The target is the 24 kDa subunit of respiratory-chain NADH dehydrogenase from Bacillota, or possibly one domain of it.

Target sequence: MLIIQVCVGSSCFLRGSKKIITEIERLIAEFQLGDKILLKGCFCHEKCTGGVTVTAGEKFFTGVTPQDVEELFKQKILPAIKGDTECL

Starting minibinder sequence: PEEAFRILIKLAKRFGNDELERLARRIIEEGDEGAFREFLKVVEELAIETGDEEAEDLAFLLIKAYFN

The predicted pose of the binder on its target:
């Protein structure tokens, strides 16, 4: 199970963390990964100076915008899961 | 929206904070987005000060439930 954390602090809320959470949830549903991904919130302690902070496993992404989410998901998140979904 | 109101009240009671309760009432009664942002700021400050990871989970659920 991959844990994804999105910063939910007041500063990141202003930078669009709700939209990022919504887009990640849409992609999880689209790819049917609800069993493989746990989406959580965190407080980044003012480390989000350039955008929203998102973590996926041990990978750390800063400056994430809602427009970046689909590419981030497909390019970074899906490959991290691929090794755990060999059940065919 | 009732789920968001429940979470607002739960967070205010969790910290026992008068400011959070006042802000929660403004959000519930007036739908004030400014009060919502202030609520998050106070929760963030309290959670960091006390190391309260459950507050992070509640804030996440609140943001998901909040009308936008």
């Amino acid at each position: 199970m991959l844990i994804i954390q999105v910063c939910v602090g007041s500063s990141c809320f202003l930078r669009g963390s709700k939209k990022i959470i919504t887009e990640i949830e849409r992609l999880i549903a689209e790819f049917q990964l609800g069993d493989k991904i746990l989406l959580k919130g965190c407080f980044c302690h003012e480390k989000c100076t350039g955008g929203v902070t998102v973590t996926a496993g041990e990978k750390f992404f800063t400056g994430v915008t809602p427009q970046d989410v689909e590419e981030l998901f497909k390019q970074k998140i899906l490959p991290a899961i691929k090794g755990d979904t060999e059940c065919l | 929206p009732e789920e968001a109101f429940r979470i607002l009240i739960k967070l205010a009671k969790r910290f026992g904070n008068d400011e959070l309760e006042r802000l929660a009432r403004r959000i519930i009664e007036e739908g004030d987005e400014g009060a919502f942002r202030e609520f998050l700021k106070v929760v963030e400050e309290l959670a960091i000060e006390t190391g309260d990871e459950e507050a992070e989970d509640l804030a996440f659920l609140l943001i998901k439930a909040y009308f936008n």

All structures and binding changes here are computed, and none is confirmed by measurement.

What happens when the binder takes arginine in place of Thr50 and glutamine in place of Asn68? Thr50, in helix 3, has no stable target contact, and Asn68, in the tail, grazes target Lys18.

Prediction: Predicted affinity is about unchanged, and the starting design remains the parent sequence. Neither new side chain settles against the target.

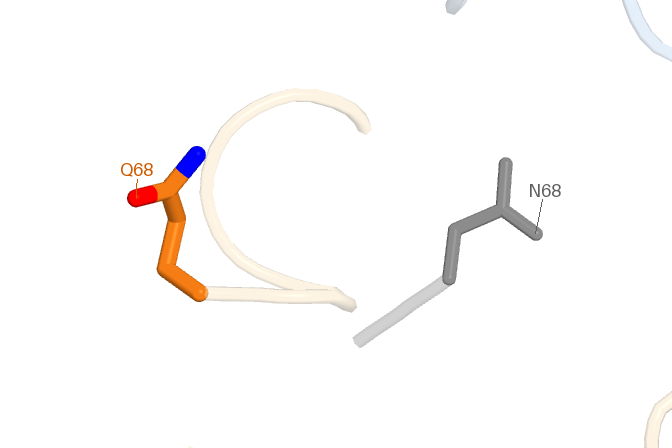
Glutamine in place of Asn68, with the old binder overlaid and no target residue near enough to draw; close-ups show old side chains in gray, new ones in orange and target residues in blue. Dashes in these pictures mark polar contacts in a single prediction; only those that persist from model to model count as bonds in the text.

How does glutamine in place of Asn68 fare alongside arginine in place of Glu30? Glu30, in helix 2, has no lasting target contact.

Prediction: The candidate matches the parent sequence in predicted affinity and is set aside. Arg30 stays clear of the interface, and Gln68 only brushes target Lys18.

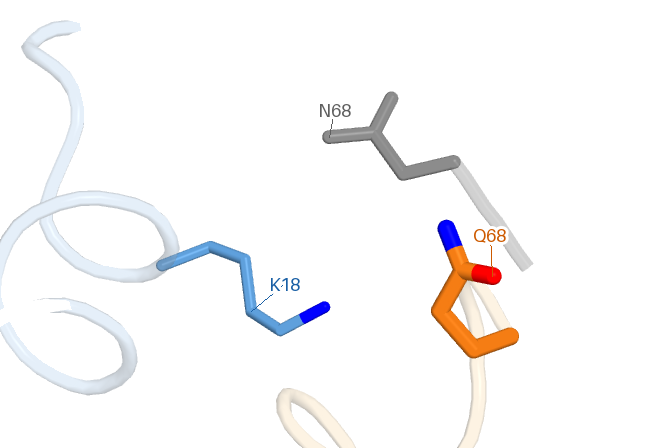
Glutamine in place of Asn68, with the old binder overlaid, beside target Lys18.

What follows from valine in place of Arg37, valine in place of Ile63 and proline in place of Phe67? Arg37, in helix 3, rests on target Phe13 and Leu14. Ile63, in helix 4, meets target Val8, Phe13 and Lys18, while Phe67 has no steady partner.

Prediction: Predicted affinity increases, and this becomes the parent sequence. Both valines keep the old contacts, and Pro67 makes none. Compact nonpolar side chains may suit this greasy patch, but no swap can be credited alone.

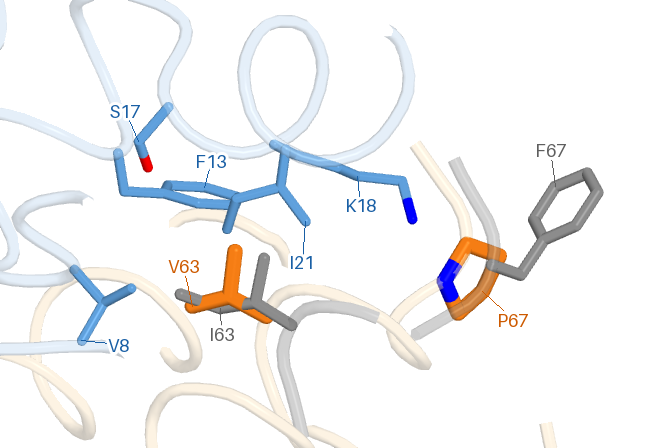
Valine in place of Ile63 and proline in place of Phe67, with target Val8, Phe13, Ser17, Lys18 and Ile21.

What about glutamate in place of Ile48 and aspartate in place of Tyr66? Ile48 lies against target Phe43 and His45. Tyr66 touches target Phe13 and has a backbone hydrogen bond with Lys18.

Prediction: Predicted affinity holds about level, so the parent sequence stays. Both phenylalanine contacts go, but binder Glu56 gains contact with target Cys42 and a hydrogen bond to the Phe43 backbone, perhaps compensating.

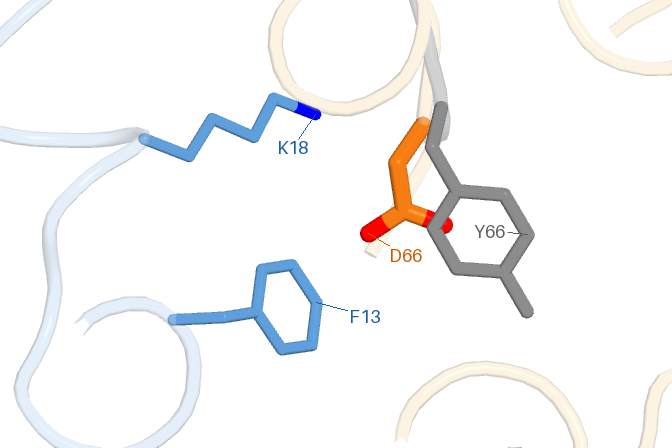
Aspartate in place of Tyr66, with target Phe13 and Lys18.

What do arginine in place of Thr50 and glutamine in place of Asn68 do in the current parent sequence? As before, Thr50 lacks a target partner and Asn68 skims target Lys18.

Prediction: This time predicted affinity increases, and both swaps are carried forward. Gln68 now packs against target Lys18, while Arg50 makes no stable contact. The intervening swaps, including the adjacent Pro67, may position the tail differently.

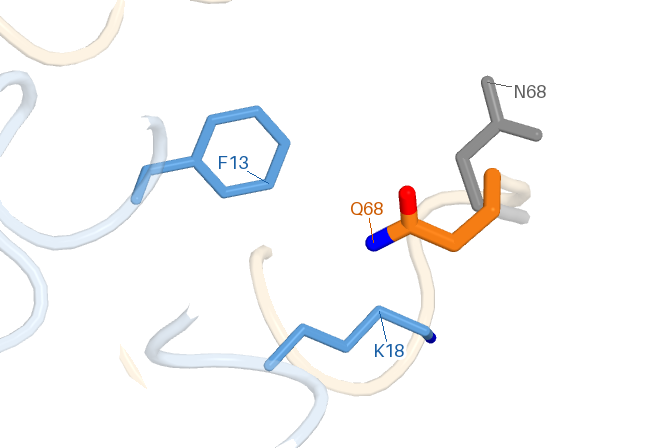
Glutamine in place of Asn68, with target Phe13 and Lys18.

How does the binder respond to serine in place of Val37 and arginine in place of Glu44? Val37 covers target Phe13 and Leu14. Glu44, also in helix 3, touches target Phe43 and hydrogen-bonds to the Ser10 backbone.

Prediction: Predicted affinity decreases, and the swaps are dropped. Ser37 leaves target Phe13 and only grazes Ser10 and Leu14. Arg44 bonds to the backbone of target Cys44 instead of Ser10. Lost nonpolar cover and the displaced bond could both contribute.

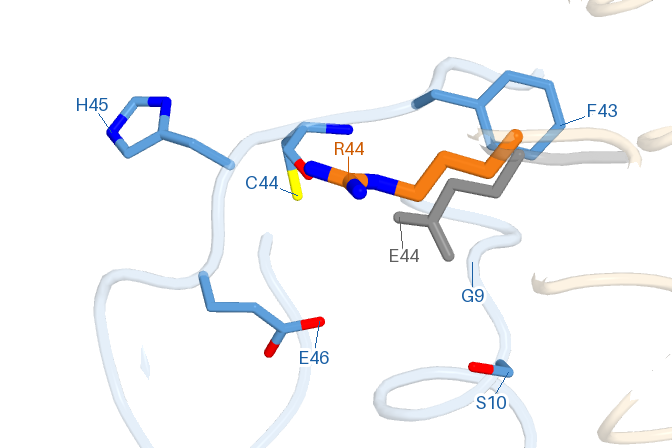
Arginine in place of Glu44, with target Gly9, Ser10, Phe43, Cys44, His45 and Glu46.

What comes of asparagine in place of Phe36, lysine in place of Leu40 and glutamine in place of Ala47? Along helix 3, Phe36 meets target Phe13, Leu40 meets Ser10 and Phe13, and Ala47 meets Phe43.

Prediction: Predicted affinity decreases sharply, and the parent sequence stands. The candidate has no reliable modelled placement. Polar groups are probably costly to bury against the target's aromatic rings.

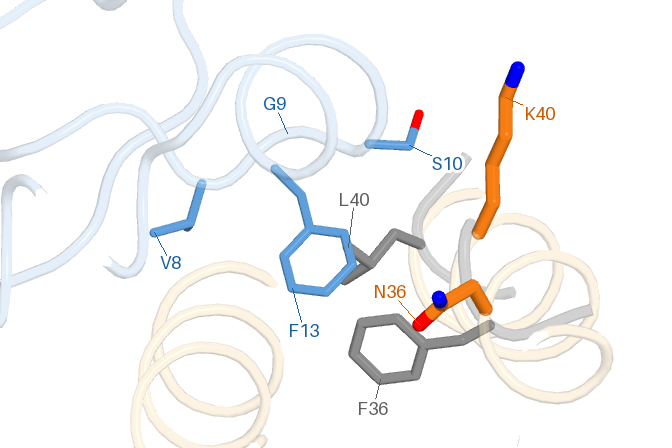
Lysine in place of Leu40 and asparagine in place of Phe36, with target Val8, Gly9, Ser10 and Phe13.

What is the effect of histidine in place of Leu40 and leucine in place of Val63? Both old residues touch target Phe13, with Leu40 also on Ser10 and Val63 on Val8 and Lys18.

Prediction: A large decrease in predicted affinity rules this candidate out. His40 hydrogen-bonds to the target Val8 backbone but loses Phe13, and binder Tyr66 loses that ring too. Leu63 still reaches target Val8 and Phe13. New hydrogen bonds apparently cannot make up for disturbed nonpolar packing.

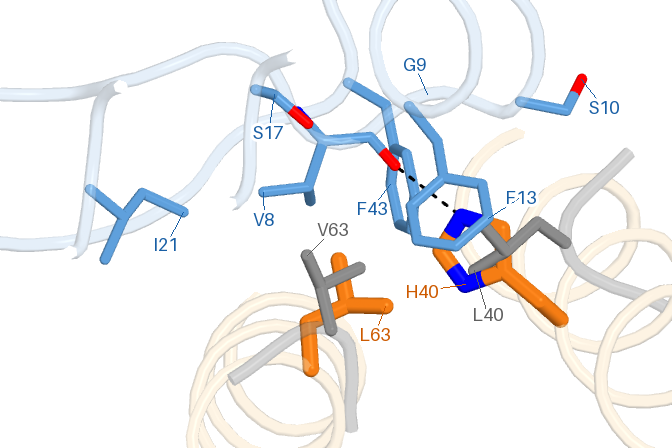
Leucine in place of Val63 and histidine in place of Leu40, with target Val8, Gly9, Ser10, Phe13, Ser17, Ile21 and Phe43.

Where do valine in place of Ala59 and aspartate in place of Val63 lead? In helix 4, Ala59 sits against target Phe43, and Val63 against Val8, Phe13 and Lys18.

Prediction: Predicted affinity decreases steeply, with no dependable bound arrangement, and neither swap is kept. Aspartate likely puts a charge into a nonpolar site, and the branched Val59 may crowd target Phe43.

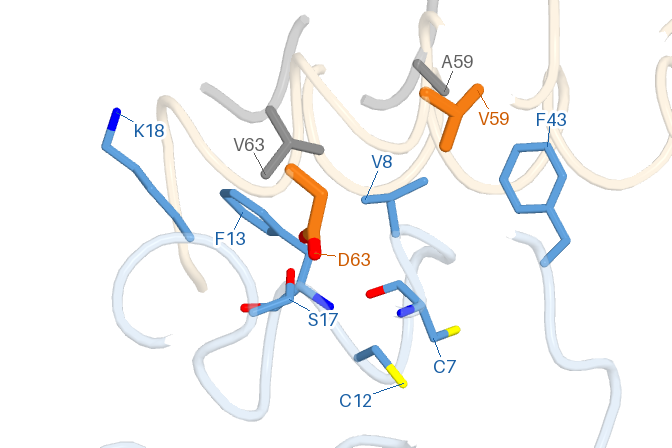
Aspartate in place of Val63 and valine in place of Ala59, overlaid on the earlier pose, with target Cys7, Val8, Cys12, Phe13, Ser17, Lys18 and Phe43.

What changes with arginine in place of Asp18 and arginine in place of Asp57? Asp18, in helix 2, has no steady target contact, and Asp57, in helix 4, just reaches target Lys40.

Prediction: Predicted affinity increases, giving a new parent sequence. Neither arginine holds on to the target, although binder Glu44 gains target Gly9 and binder Glu56 gains Cys42. Any benefit seems indirect.

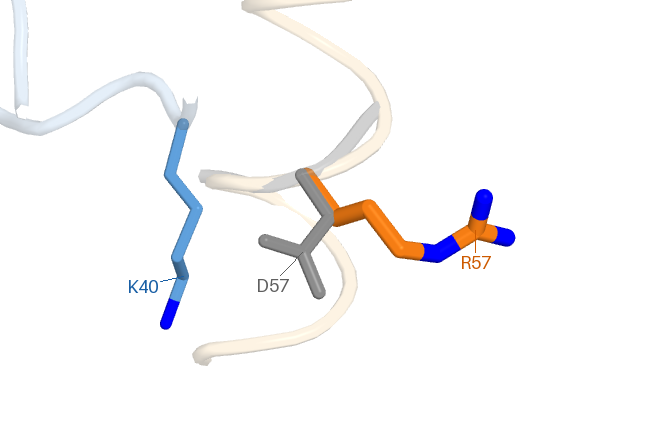
Arginine in place of Asp57, with target Lys40.

How does a candidate fare with serine in place of Ala59, tyrosine in place of Phe60 and glutamate in place of Lys64? Ala59 touches target Phe43, and Phe60 spans Ile21, Leu39, Lys40 and Gly41. Lys64 meets target Ile21, has a backbone hydrogen bond with Lys18 and forms a salt bridge with Glu25.

Prediction: The swaps decrease predicted affinity and are discarded. Ser59 keeps its contact, and Tyr60 adds target Val8 and a hydrogen bond to Glu25. Glu64, however, trades the salt bridge for a like charge beside target Glu25, a plausible source of repulsion.

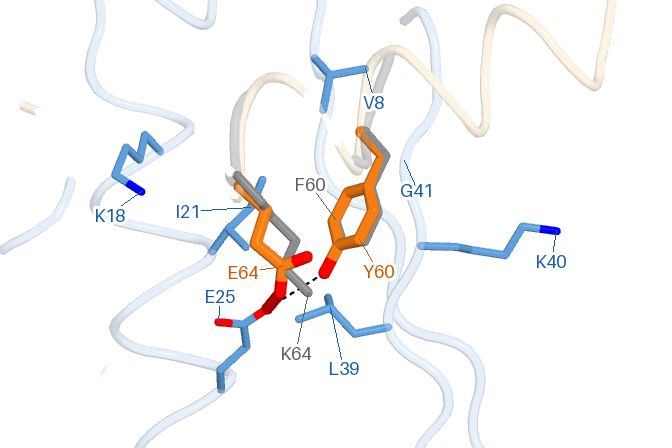
Tyrosine in place of Phe60 and glutamate in place of Lys64, with target Val8, Lys18, Ile21, Glu25, Leu39, Lys40 and Gly41.

What results from leucine in place of Phe36 and leucine in place of Ala65? Phe36 leans on target Phe13, and Ala65 lightly touches Lys18.

Prediction: Predicted affinity decreases, so the parent sequence is retained. Both leucines keep those partners, but binder Tyr66 loses target Phe13, and the Gly9 and Cys42 contacts also go. An aromatic ring at position 36 may fit Phe13 better, though that swap is not tested alone.

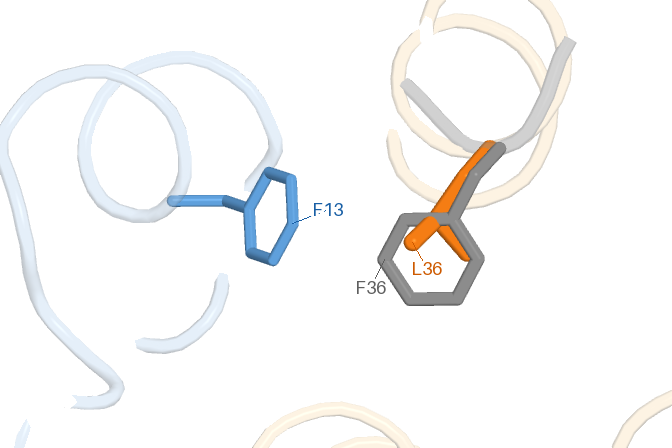
Leucine in place of Phe36, with target Phe13.

What happens with arginine in place of Glu2 and valine in place of Ile27? These positions, in helices 1 and 2, have no stable target contacts.

Prediction: An increase in predicted affinity makes this the parent sequence. Both new residues remain off the interface. Binder Lys64 now also packs against target Glu25, but the contacts do little to explain the gain.

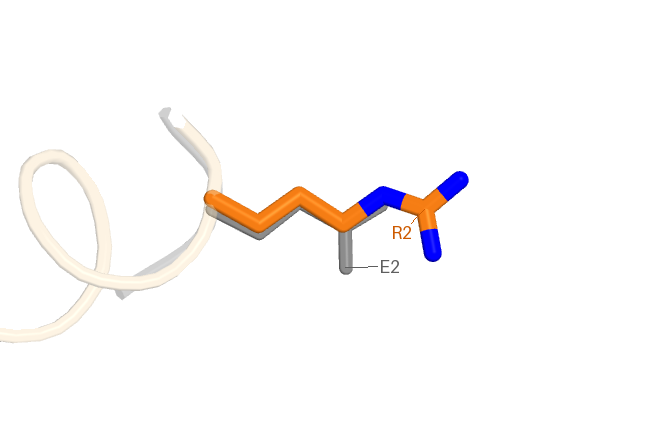
Arginine in place of Glu2, with no target residue near enough to draw.

What about glycine in place of Val37 and methionine in place of Ala47? Val37 contacts target Phe13 and Leu14, and Ala47 contacts Phe43.

Prediction: Predicted affinity decreases, and the candidate is left behind. Gly37 loses both partners and only skims target Ser10. Met47 keeps target Phe43, but binder Ile48 loses it, and binder Glu44 loses its Ser10 backbone bond. Glycine may loosen the helix, or the longer methionine may shift it.

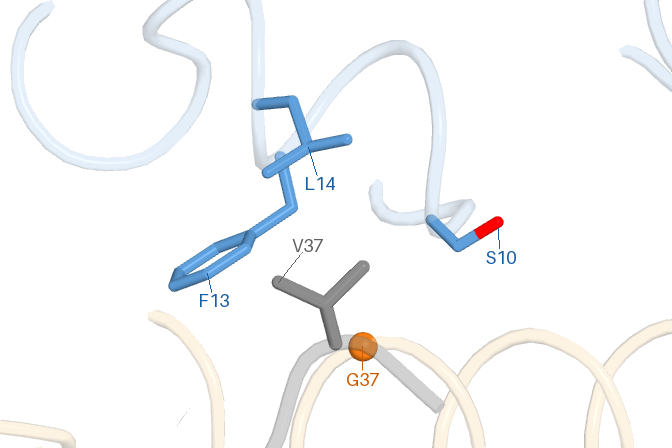
Glycine in place of Val37, with target Ser10, Phe13 and Leu14.

What follows from aspartate in place of Asn17, arginine in place of Glu30 and arginine in place of Val42? None of these binder residues, in a loop and helices 2 and 3, steadily touches the target.

Prediction: There is little change in predicted affinity, and the parent sequence stays. The new charges find no target partners, which probably explains why they matter little.

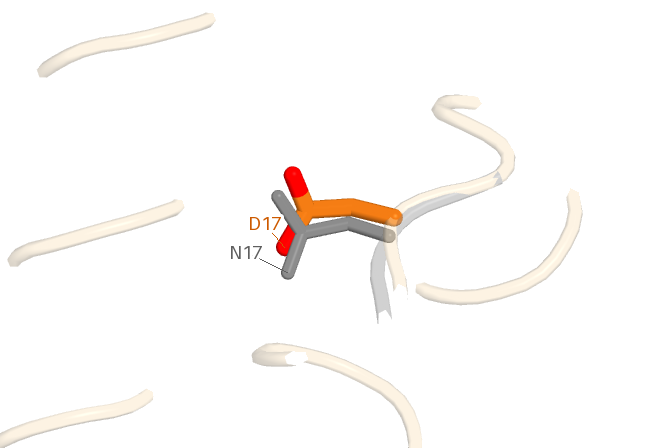
Aspartate in place of Asn17, with no target residue near enough to draw.

How do phenylalanine in place of Glu44 and leucine in place of Glu56 fare? Glu44 touches target Gly9 and Phe43 and bonds to the Ser10 backbone. Glu56, in helix 4, lies along target Gly41, Cys42 and Phe43 and bonds to the Phe43 backbone.

Prediction: Predicted affinity decreases greatly, and the swaps are rejected. No trustworthy docking position emerges. Neither new side chain can accept a hydrogen bond, so the binder probably loses its anchoring to the target backbone.

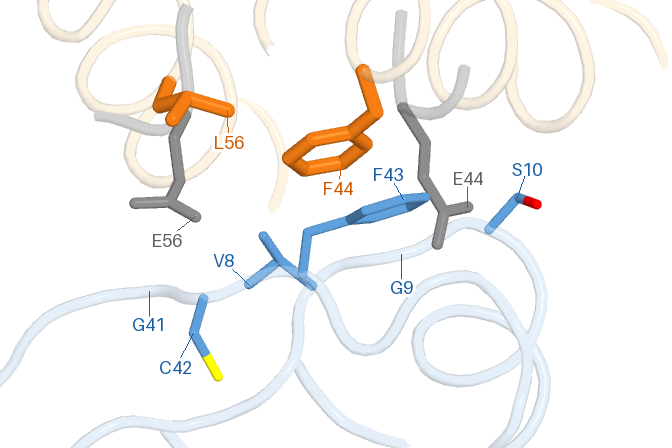
Phenylalanine in place of Glu44 and leucine in place of Glu56, with target Val8, Gly9, Ser10, Gly41, Cys42 and Phe43.

What is the effect of methionine in place of Glu44 and tyrosine in place of Gln68? Glu44 holds target Gly9, Phe43 and the Ser10 backbone, while Gln68 rests on Phe13 and Lys18.

Prediction: The decrease in predicted affinity is large, and the parent sequence is kept. Tyr68 preserves the tail's contacts, but Met44 retains only target Phe43. This points toward loss of the carboxylate and its backbone bond, without isolating it.

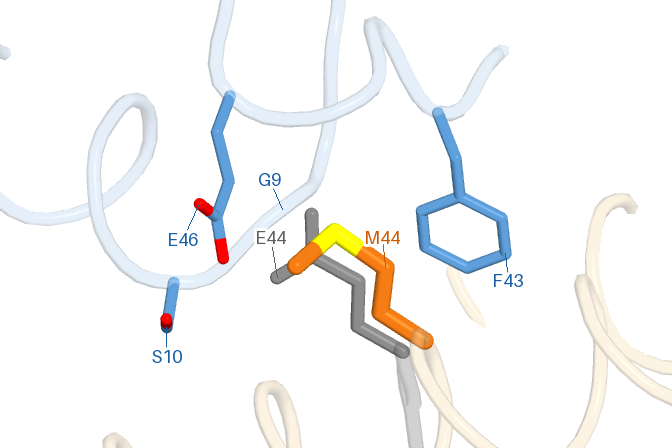
Methionine in place of Glu44, with target Gly9, Ser10, Phe43 and Glu46.

What comes of tyrosine in place of Val37 and lysine in place of Glu49? Val37 sits on target Phe13 and Leu14, and Glu49 has no regular target partner.

Prediction: Predicted affinity decreases, and neither swap is adopted. Tyr37 touches target Ser10 and Leu14 but misses Phe13, as serine and glycine do here, and Lys49 makes no contact. The rigid ring may fit this spot poorly.

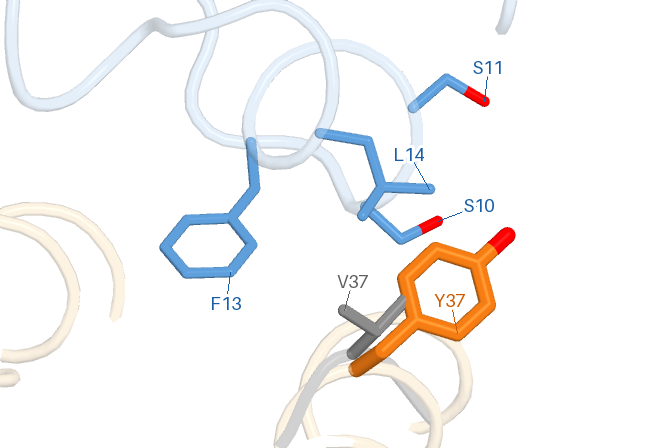
Tyrosine in place of Val37, with target Ser10, Ser11, Phe13 and Leu14.

The best design overall is the candidate that introduces Arg2 and Val27, which also carries Arg18, Val37, Arg50, Arg57, Val63, Pro67 and Gln68. Its predicted affinity is far above that of the start, and its interface is modelled with confidence.

Final sequence: PREAFRILIKLAKRFGNRELERLARRVIEEGDEGAFVEFLKVVEELAIERGDEEAERLAFLLVKAYPQ

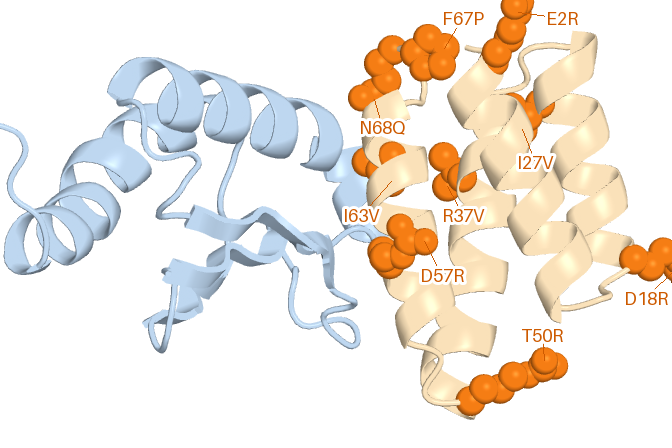
The final complex, with the target in pale blue, the binder in pale orange and side chains that differ from the start as orange spheres.

The predictions favor a binder whose helices 3 and 4 cover target Phe13 and Phe43 with well-fitted nonpolar side chains. Around Phe13, that means binder Phe36, Leu40 and compact valines at 37 and 63, with Tyr66 and Gln68 also reaching target Lys18. Against Phe43, it means small alanines at binder positions 47 and 59, with the more tolerant Ile48 alongside. Binder Phe60 supplies a broad ring across target Val8, Ile21 and Leu39 to Gly41.

The favored polar anchors are binder Glu44 and Glu56, bonding to the backbones of target Ser10 and Phe43, and a positive Lys64 facing target Glu25. Although the swaps come in groups, the predictions argue against removing those glutamates, making position 64 acidic, putting polar groups at 36, 40 or 63, or placing serine, glycine or tyrosine at 37.